# Shaping a minibinder against prefoldin subunit beta

The target is prefoldin subunit beta from Euryarchaeota: MRSMCSDMSSAGDQGDKMSKEIPPNVQHQIQQFQQLQQQYEMIVSQTQRIALEEREIDLALAELEKSNEEKVYKNVGSVMIKAERVKVIEELKSRKEDISVRKQSLERQEKRTGEKLKELQSKLQSLLAGKT

The starting design is a minibinder of 84 residues: DLSEALYKMAKNLQADVPPGVKVQMILNQDGSVDFIVIVSSDGGGVTEEDIAELLKQFSEAAKKVVMKYALKKAMEKMKKSKSQ

Backbone model:
């Protein structure tokens, strides 16, 4: 699916040449496909980024929960500060809860957009094959 | 993509992290990057100056990756605008 979107994304430059031989209704569907493909790629990127953030938070929590004697430091801009372990754990758990909700929403959006993209791709392939 | 580039940067820098110290990167939703340094009891030889330098090293490396990627995206947008 993602590799097929990459193949179709390059069709934008060839779309000008194809528009001379293609009916306006098919030309509009190609434009819709390109717009949907860009939207899908953005949603996929956001989904991947939020999944990585969740994974990193889980790793941080696992490390912090190994011992209650750990010293914790973090950056605020370019400045290092010493942080309270318990407060960092509470903050990370709260961030994980927020991320979990957003992750589910993004995954649903990715599925819906991917299904629409797949449907439109099949329709375009059928229309282009019928012209042969 | 940005997340993969930041992950690779962090892995490369992990070799410079002393024993008893863990550096955790968190990519925020606004695109900023946070670093958390966790020092176990085994890391008692690590000074706060060492930790500050480590955080500076990771932060500066992350800034370079973010800036490189922002430039790459801007150039891709200019390319698409011209092909219209």
């Amino acid at each position: 699916m993602r590799s097929m979107c990459s193949d179709m994304s390059s069709a934008g430059d060839q779309g000008d040449k194809m528009s001379k031989e293609i009916p306006p209704n098919v030309q509009h569907q190609i434009q819709q496909f390109q717009q949907l493909q860009q939207q899908y790629e953005m949603i996929v990127s956001q989904t991947q980024r939020i999944a990585l953030e969740e994974r990193e938070i889980d790793l941080a929590l696992a490390e912090l929960e190994k011992s209650n004697e750990e010293k914790v430091y973090k950056n605020v801009g370019s400045v290092m500060i010493k942080a309270e372990r318990v407060k960092v754990i509470e903050e990370l758990k709260s961030r994980k809860e927020d991320i979990s909700v957003r992750k589910q929403s993004l995954e649903r959006q990715e599925k819906r957009t991917g299904e629409k993209l797949k449907e439109l791709q099949s329709k375009l392939q059928s229309l282009l094959a019928g012209k042969t | 993509d940005l997340s993969e580039a930041l992950y690779k940067m962090a892995k490369n820098l992990q070799a410079d992290v002393p024993p008893g110290v863990k550096v955790q990167m968190i990519l925020n939703q606004d695109g900023s990057v946070d670093f958390i340094v966790i020092v176990s009891s085994d890391g008692g030889g690590v000074t706060e100056e060492d930790i500050a330098e480590l955080l500076k090293q990771f932060s500066e490396a992350a800034k370079k990756v973010v800036m490189k990627y922002a430039l790459k995206k801007a150039m891709e947008k200019m390319k698409k605008s011209k092909s219209q």

The site on the target combines charged helices, bearing Arg49, Glu56, Glu63 and Arg95, with strands that present Tyr73, Asn75 and Met80. The binder's first strand lies against the helices, its second strand pairs with the target backbone from Lys71 to Asn75, and its second helix covers target Tyr73 and Met80.

Nothing here is measured in a laboratory: structures and effects alike are computed predictions. Each design is built from, and compared with, the incumbent, the best design so far. Mutations are always in the binder and carry forward only when their design becomes the incumbent.

## The two strands

Leu27 to Tyr with Ile36 to Ala ranks far lower than the starting design. Leu27 originally rests against target Arg49, and Ile36 against target Leu92. The mutant cannot be placed reliably on the target, so its contacts are unknown. Alanine may leave a hydrophobic gap, or tyrosine may be too bulky, but the pair does not separate these possibilities.

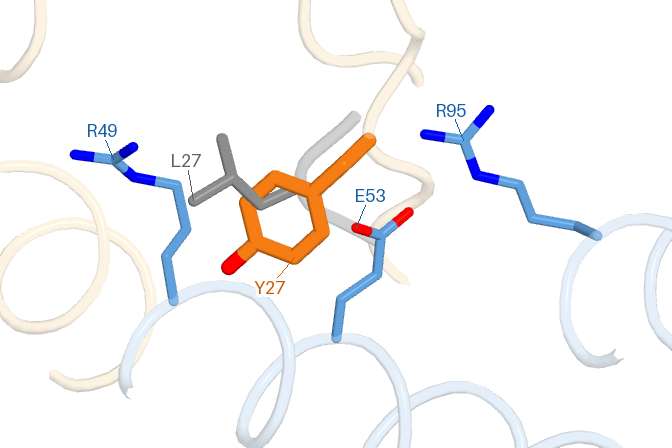
Leu27 to Tyr, with the old side chain gray, the new one orange, and target Arg49, Glu53 and Arg95 blue. Only one of the repeated predictions is pictured each time, with dashes for its possible hydrogen bonds; a bond that most other predictions lack is treated as absent in the text.

Ile38 to Leu leaves the ranking about where it was. Leucine keeps the contacts with target Glu63, Leu64 and Glu70 and adds Val72. Elsewhere, binder Lys22 gains a salt bridge to target Glu63, while binder Gln29 lets go of target Arg102. Either isomer seems to serve.

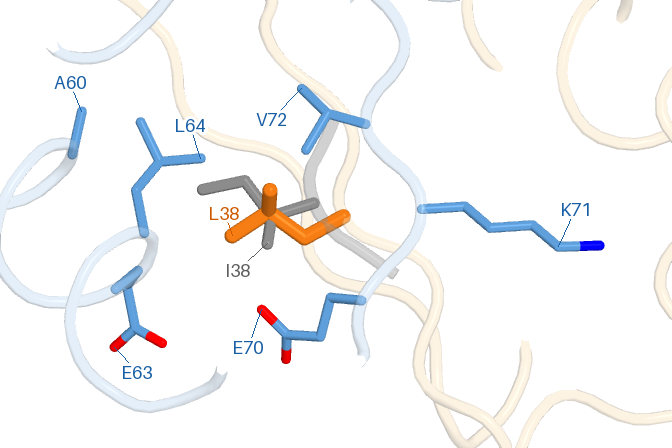
Ile38 to Leu beside target Glu63, Leu64, Glu70 and Val72.

For Phe35 to Leu with Ile36 to Met, the predicted effect is neutral. Leu35 keeps the backbone pairing with target Asn75 but loses its other contacts there, and Met36 trades target Leu92 for Val72 and Val88. Strand pairing uses main-chain atoms, which may explain the tolerance for other hydrophobic side chains.

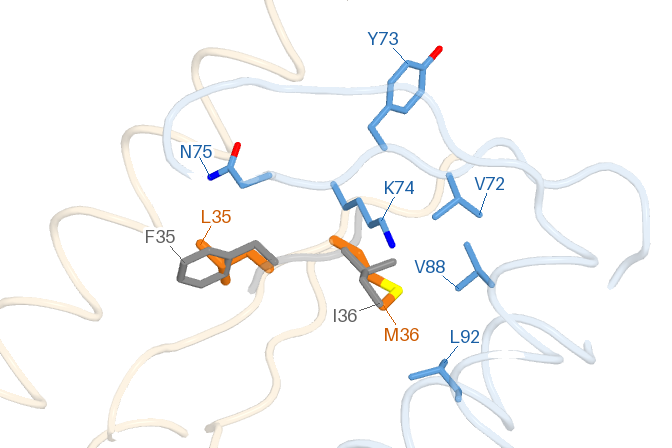
Phe35 to Leu and Ile36 to Met, with target Val72, Asn75, Val88 and Leu92.

Together, Gln24 to Glu and Ile26 to Thr are predicted to diminish binding. Glu24 still touches target Ala60 but brings a negative charge close to target Glu63. Thr26, like the isoleucine, only grazes the target. Repulsion is a plausible cause, although the loss of hydrophobic surface at position 26 may contribute.

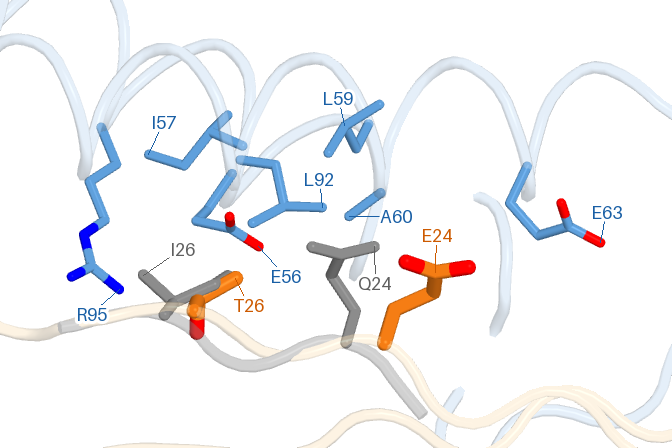
Gln24 to Glu and Ile26 to Thr, with target Ile57, Ala60, Glu63 and Leu92.

## The second helix, first strand and connecting loop

Gln29 to Glu with Leu55 to Met ranks about level with the incumbent. Gln29 forms hydrogen bonds to target Arg49 and Arg102, whereas Glu29 merely brushes Arg102 despite its complementary charge. Met55 extends leucine's contacts with target Lys74 and Met80 to Tyr73 and Asn75. A loss in one place may cancel a gain in the other.

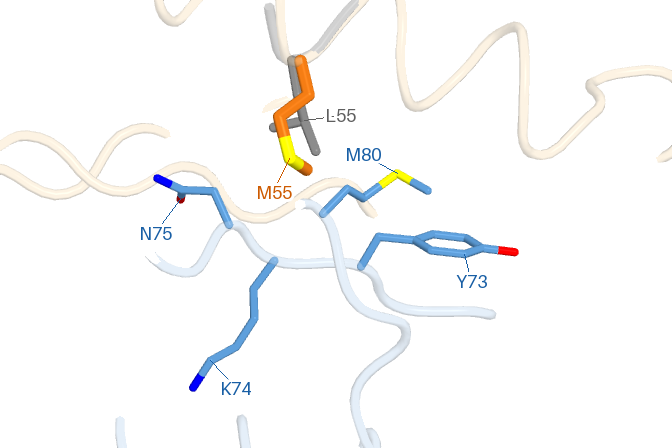
Leu55 to Met among target Tyr73, Lys74, Asn75 and Met80.

Ile26 to Leu with Glu48 to Met has little predicted effect. Leu26 settles against target Ile57 and Leu92, which isoleucine hardly reaches. Met48 lies on target Tyr73 and Met80 but gives up glutamate's hydrogen bond to Tyr73, and binder Phe35 loses its hydrogen bonds to target Asn75. The added packing appears to balance the lost polar contacts.

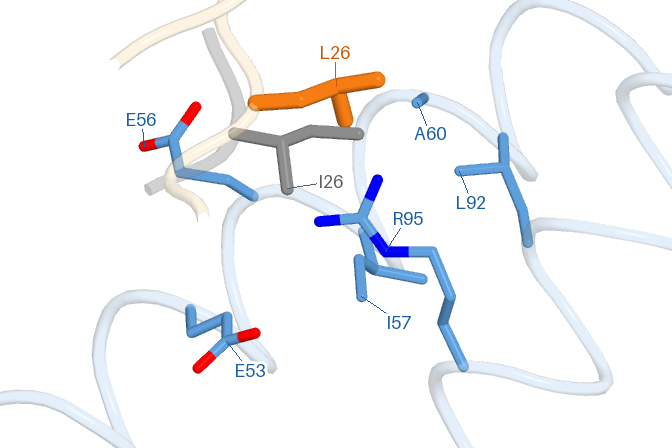
Ile26 to Leu near target Glu56, Ile57, Leu92 and Arg95.

The predicted effect of Met25 to Arg with Gln29 to Trp is negative. Arg25 turns a glancing contact with target Glu56 into a salt bridge. Trp29 lies against target Ile50 and Arg102 and makes a backbone hydrogen bond to Glu53, but glutamine's bonds to Arg49 and Arg102 disappear. The new contacts may not repay that loss.

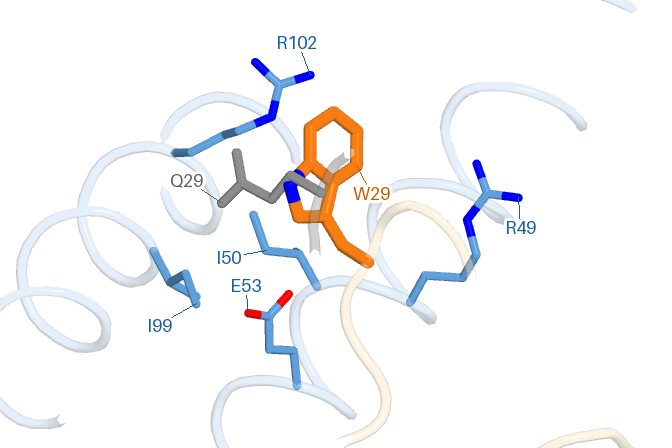
Gln29 to Trp, with target Arg49, Ile50, Glu53 and Arg102.

Leu55 to Met alone ranks higher and becomes the incumbent. The longer, flexible side chain again spans target Tyr73, Lys74, Asn75 and Met80, probably following this surface better than branched leucine does. The gain comes even though binder Gln29 loses its hydrogen bond to target Arg102, and it suggests that Glu29 masks the benefit in the earlier pair.

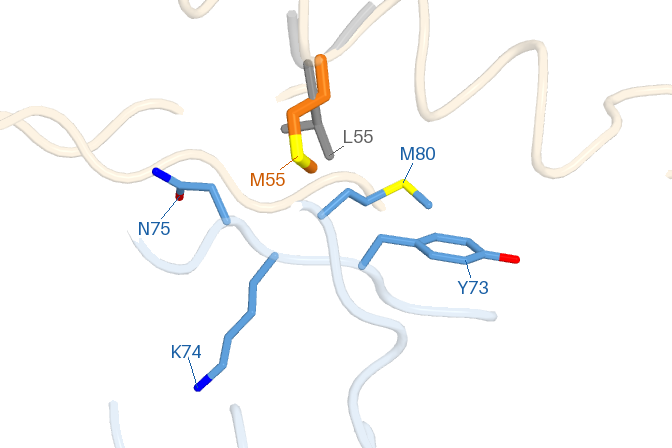
Leu55 to Met beside target Tyr73, Lys74, Asn75 and Met80.

With Ile51 to Val, the ranking hardly moves. The smaller side chain still reaches target Tyr73 and Met80, which seems sufficient, although binder Glu48 loses its hydrogen bond to that tyrosine.

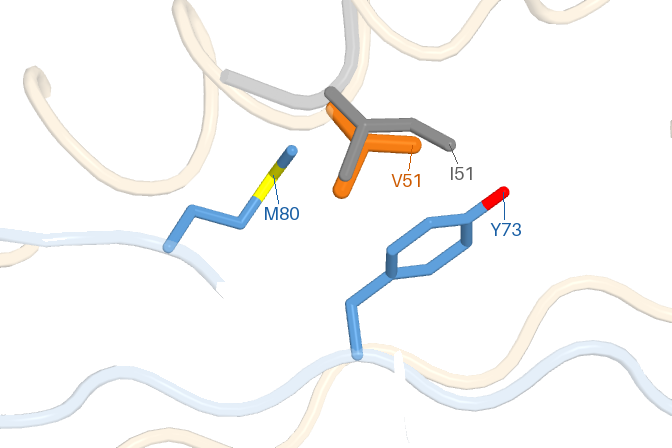
Ile51 to Val, with target Tyr73 and Met80.

Gln24 to Ile with Ile51 to Leu is predicted to diminish binding. Ile24 touches target Glu63 as well as Ala60, and Leu51 keeps target Tyr73 and Met80. These direct contacts do not explain the decline. Binder Met55, however, loses target Tyr73 and Lys74, so altered branching at position 51 may disturb its neighbor one helical turn away.

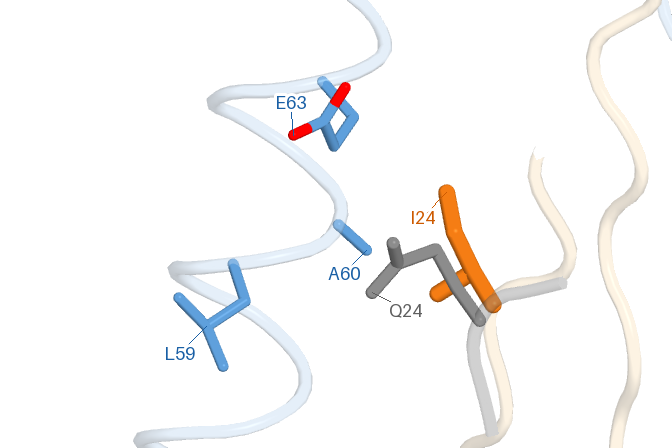
Gln24 to Ile near target Leu59, Ala60 and Glu63.

Combining Gln29 to Trp with Ile51 to Phe has a strongly negative predicted effect. In this incumbent, Gln29 bonds to target Arg49 and Glu53 and touches Ile50. Tryptophan adds target Gln46 but loses the Arg49 bond. Phe51 keeps target Tyr73 and loses Met80, while binder Met55 parts from target Tyr73, Lys74 and Asn75. The phenyl ring may crowd the helix away, though either mutation could contribute.

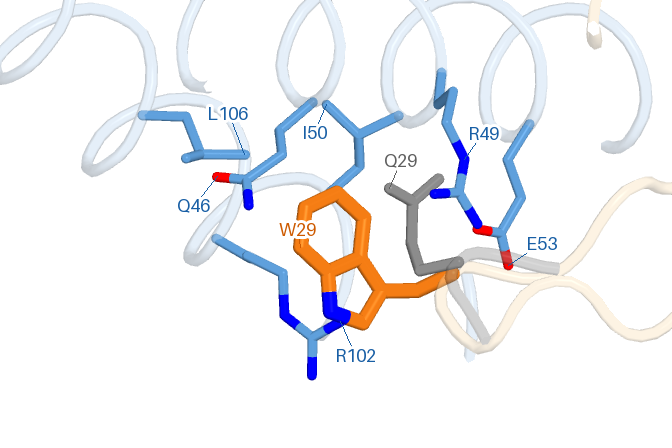
Gln29 to Trp among target Gln46, Arg49, Ile50 and Glu53.

## Around target Arg95 and Tyr73

Asn28 to Arg with Val37 to Ile is predicted to boost binding, and both mutations join the incumbent. Arg28 keeps the backbone hydrogen bond to target Arg49 and lies against target Arg95, replacing asparagine's hydrogen bond to it. Arginines can stack their flat guanidinium groups despite their like charges, which may happen here. Ile37 preserves the backbone pairing with target Tyr73 and, like valine, suits a strand. Neither mutation can be credited alone.

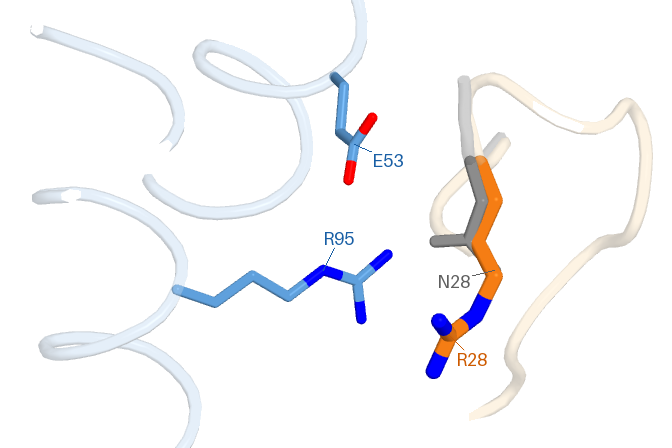
Asn28 to Arg, with target Glu53 and Arg95.

The design carrying Glu48 to Gly and Met55 to Ala ranks lower. Glycine gives up both the hydrogen bond and the packing with target Tyr73, and alanine retains target Met80 but cannot reach Lys74 or Asn75. The helix probably covers too little of the target, and glycine may also destabilize it.

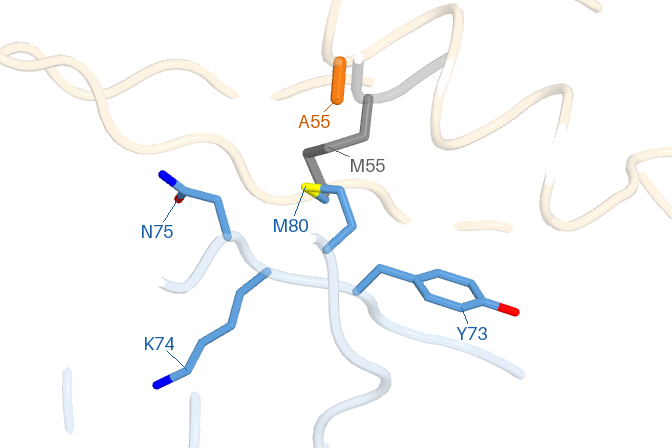
Met55 to Ala beside target Tyr73, Lys74, Asn75 and Met80.

Ile26 to Phe has a negative predicted effect. The ring adds target Leu92 and Arg95 to the existing contacts with Glu56 and Ile57. Yet binder Leu27 loses its backbone hydrogen bond to target Glu56, and binder Gln29 its bonds to target Arg49. The extra bulk seems to buy packing at the expense of neighboring hydrogen bonds.

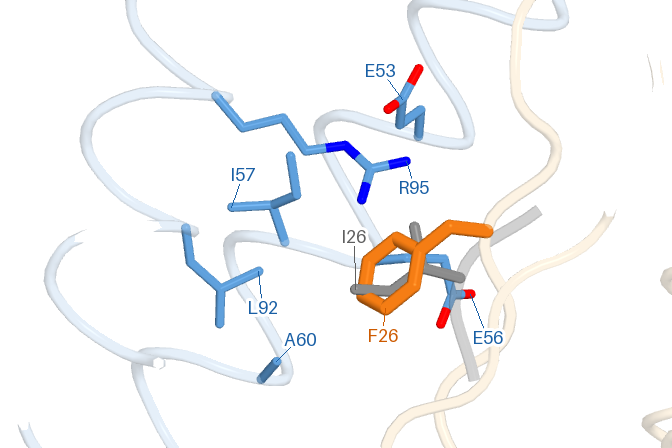
Ile26 to Phe among target Glu56, Ile57, Leu92 and Arg95.

Asp30 to Glu with Glu48 to Tyr ranks far lower. Asp30 only skims target Arg49, whereas Glu30 forms a salt bridge with target Arg95. Tyr48 rests on target Tyr73 and Met80 without glutamate's hydrogen bond. The whole binder shifts, and its Arg28 and Gln29 lose backbone hydrogen bonds to target Arg49. Attractive local contacts may have drawn it into a poorer overall fit.

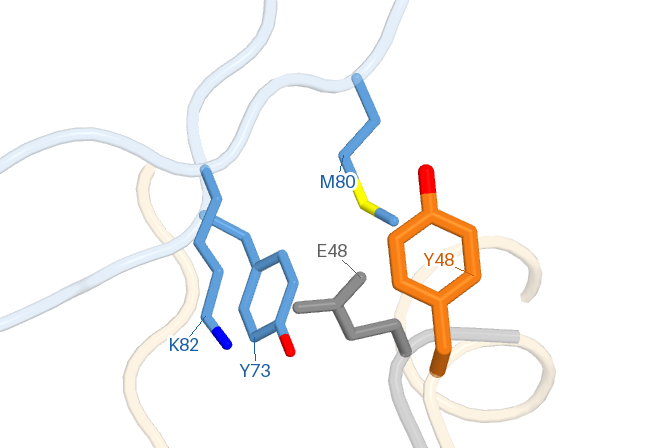
Glu48 to Tyr, with target Tyr73, Met80 and Lys82.

## The first strand and the loop after the second

Gln24 to Leu with Val39 to Pro ranks higher, giving a new incumbent. Leu24 keeps target Ala60 and Glu63 and reaches hydrophobic Leu64. Proline, lacking an amide hydrogen, gives up valine's backbone bond with target Lys71 but nestles against Glu69 and Val72 as well as Tyr73. Binder Ile36 and Ile38 also gain target Val72, and binder Ser41 forms a backbone hydrogen bond to target Glu69. Better hydrophobic packing, a stiffer loop or both could be responsible.

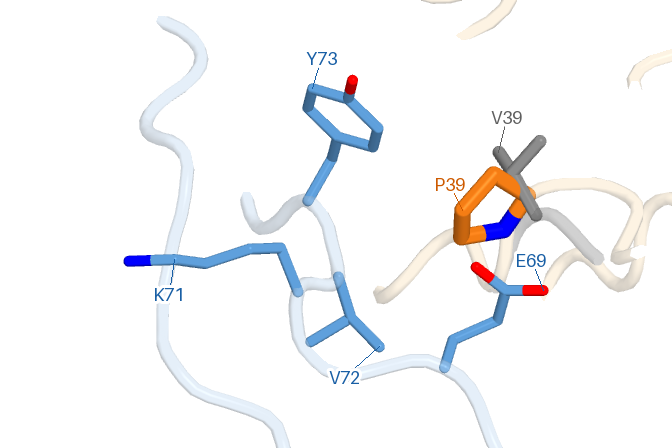
Val39 to Pro beside target Glu69, Lys71, Val72 and Tyr73.

The predicted effect of Ile26 to Met is neutral. Methionine keeps target Glu56 and Ile57 and adds Ala60 and Leu92. Its flexibility may avoid the disruption seen with phenylalanine, but the added contacts bring no clear gain.

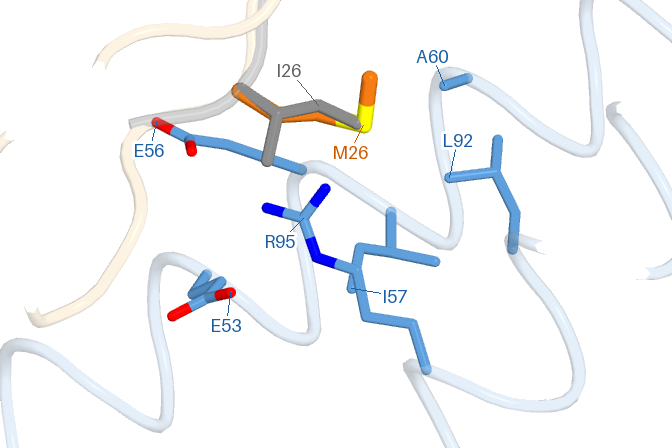
Ile26 to Met among target Glu56, Ile57, Ala60 and Leu92.

Met25 to Gln ranks about the same as the incumbent. Both side chains make only marginal contact with target Glu56, so there is probably little to gain or lose.

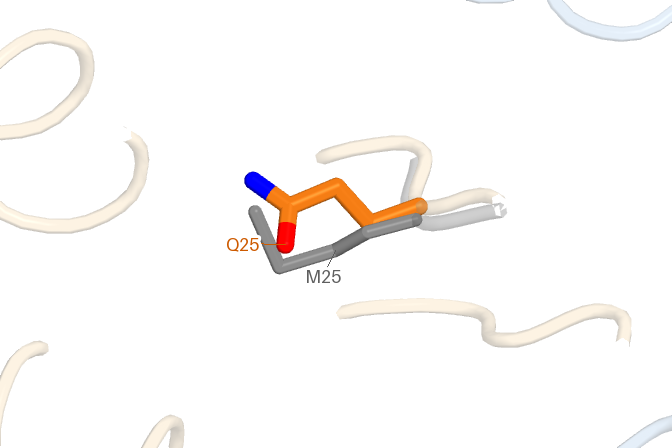
Met25 to Gln, with no target residue near enough to be drawn.

## The interface as a whole

The best design carries Gln24 to Leu, Asn28 to Arg, Val37 to Ile, Val39 to Pro and Leu55 to Met. It ranks far higher than the starting design, and its interface is predicted with confidence.

Its sequence is: DLSEALYKMAKNLQADVPPGVKVLMILRQDGSVDFIIIPSSDGGGVTEEDIAELMKQFSEAAKKVVMKYALKKAMEKMKKSKSQ

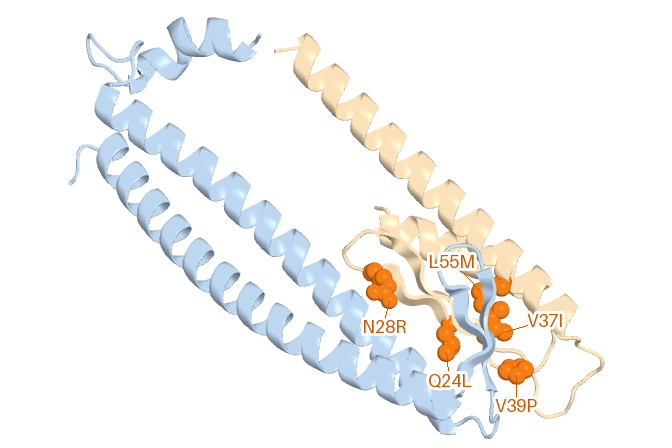
The final complex, with the target pale blue, the binder pale orange, and side chains that differ from the start as orange spheres.

The predictions favor a binder that pairs a strand with target Tyr73 and Asn75 through hydrophobic residues at positions 37 and 35. Beside it, the helix is best served by methionine at 55, the one gain isolated to a single mutation, with isoleucine or valine at 51 over target Tyr73 and Met80. Glutamate at 48 supplies a hydrogen bond to target Tyr73 and a salt bridge to Lys82.

Along the target's helices, the predictions favor a medium-sized hydrophobic residue at 26 and a hydrogen-bonding glutamine at 29. Leu24 with Pro39, and Arg28 with Ile37, are supported as pairs.

They disfavor phenylalanine at 26. From paired mutations only, they also caution against aromatic residues at 27, 29, 48 and 51, glutamate or isoleucine at 24, and very small residues at 36, 48 and 55. Added packing tends to be favored only when the loop's hydrogen bonds to target Arg49 and the helix's close fit survive.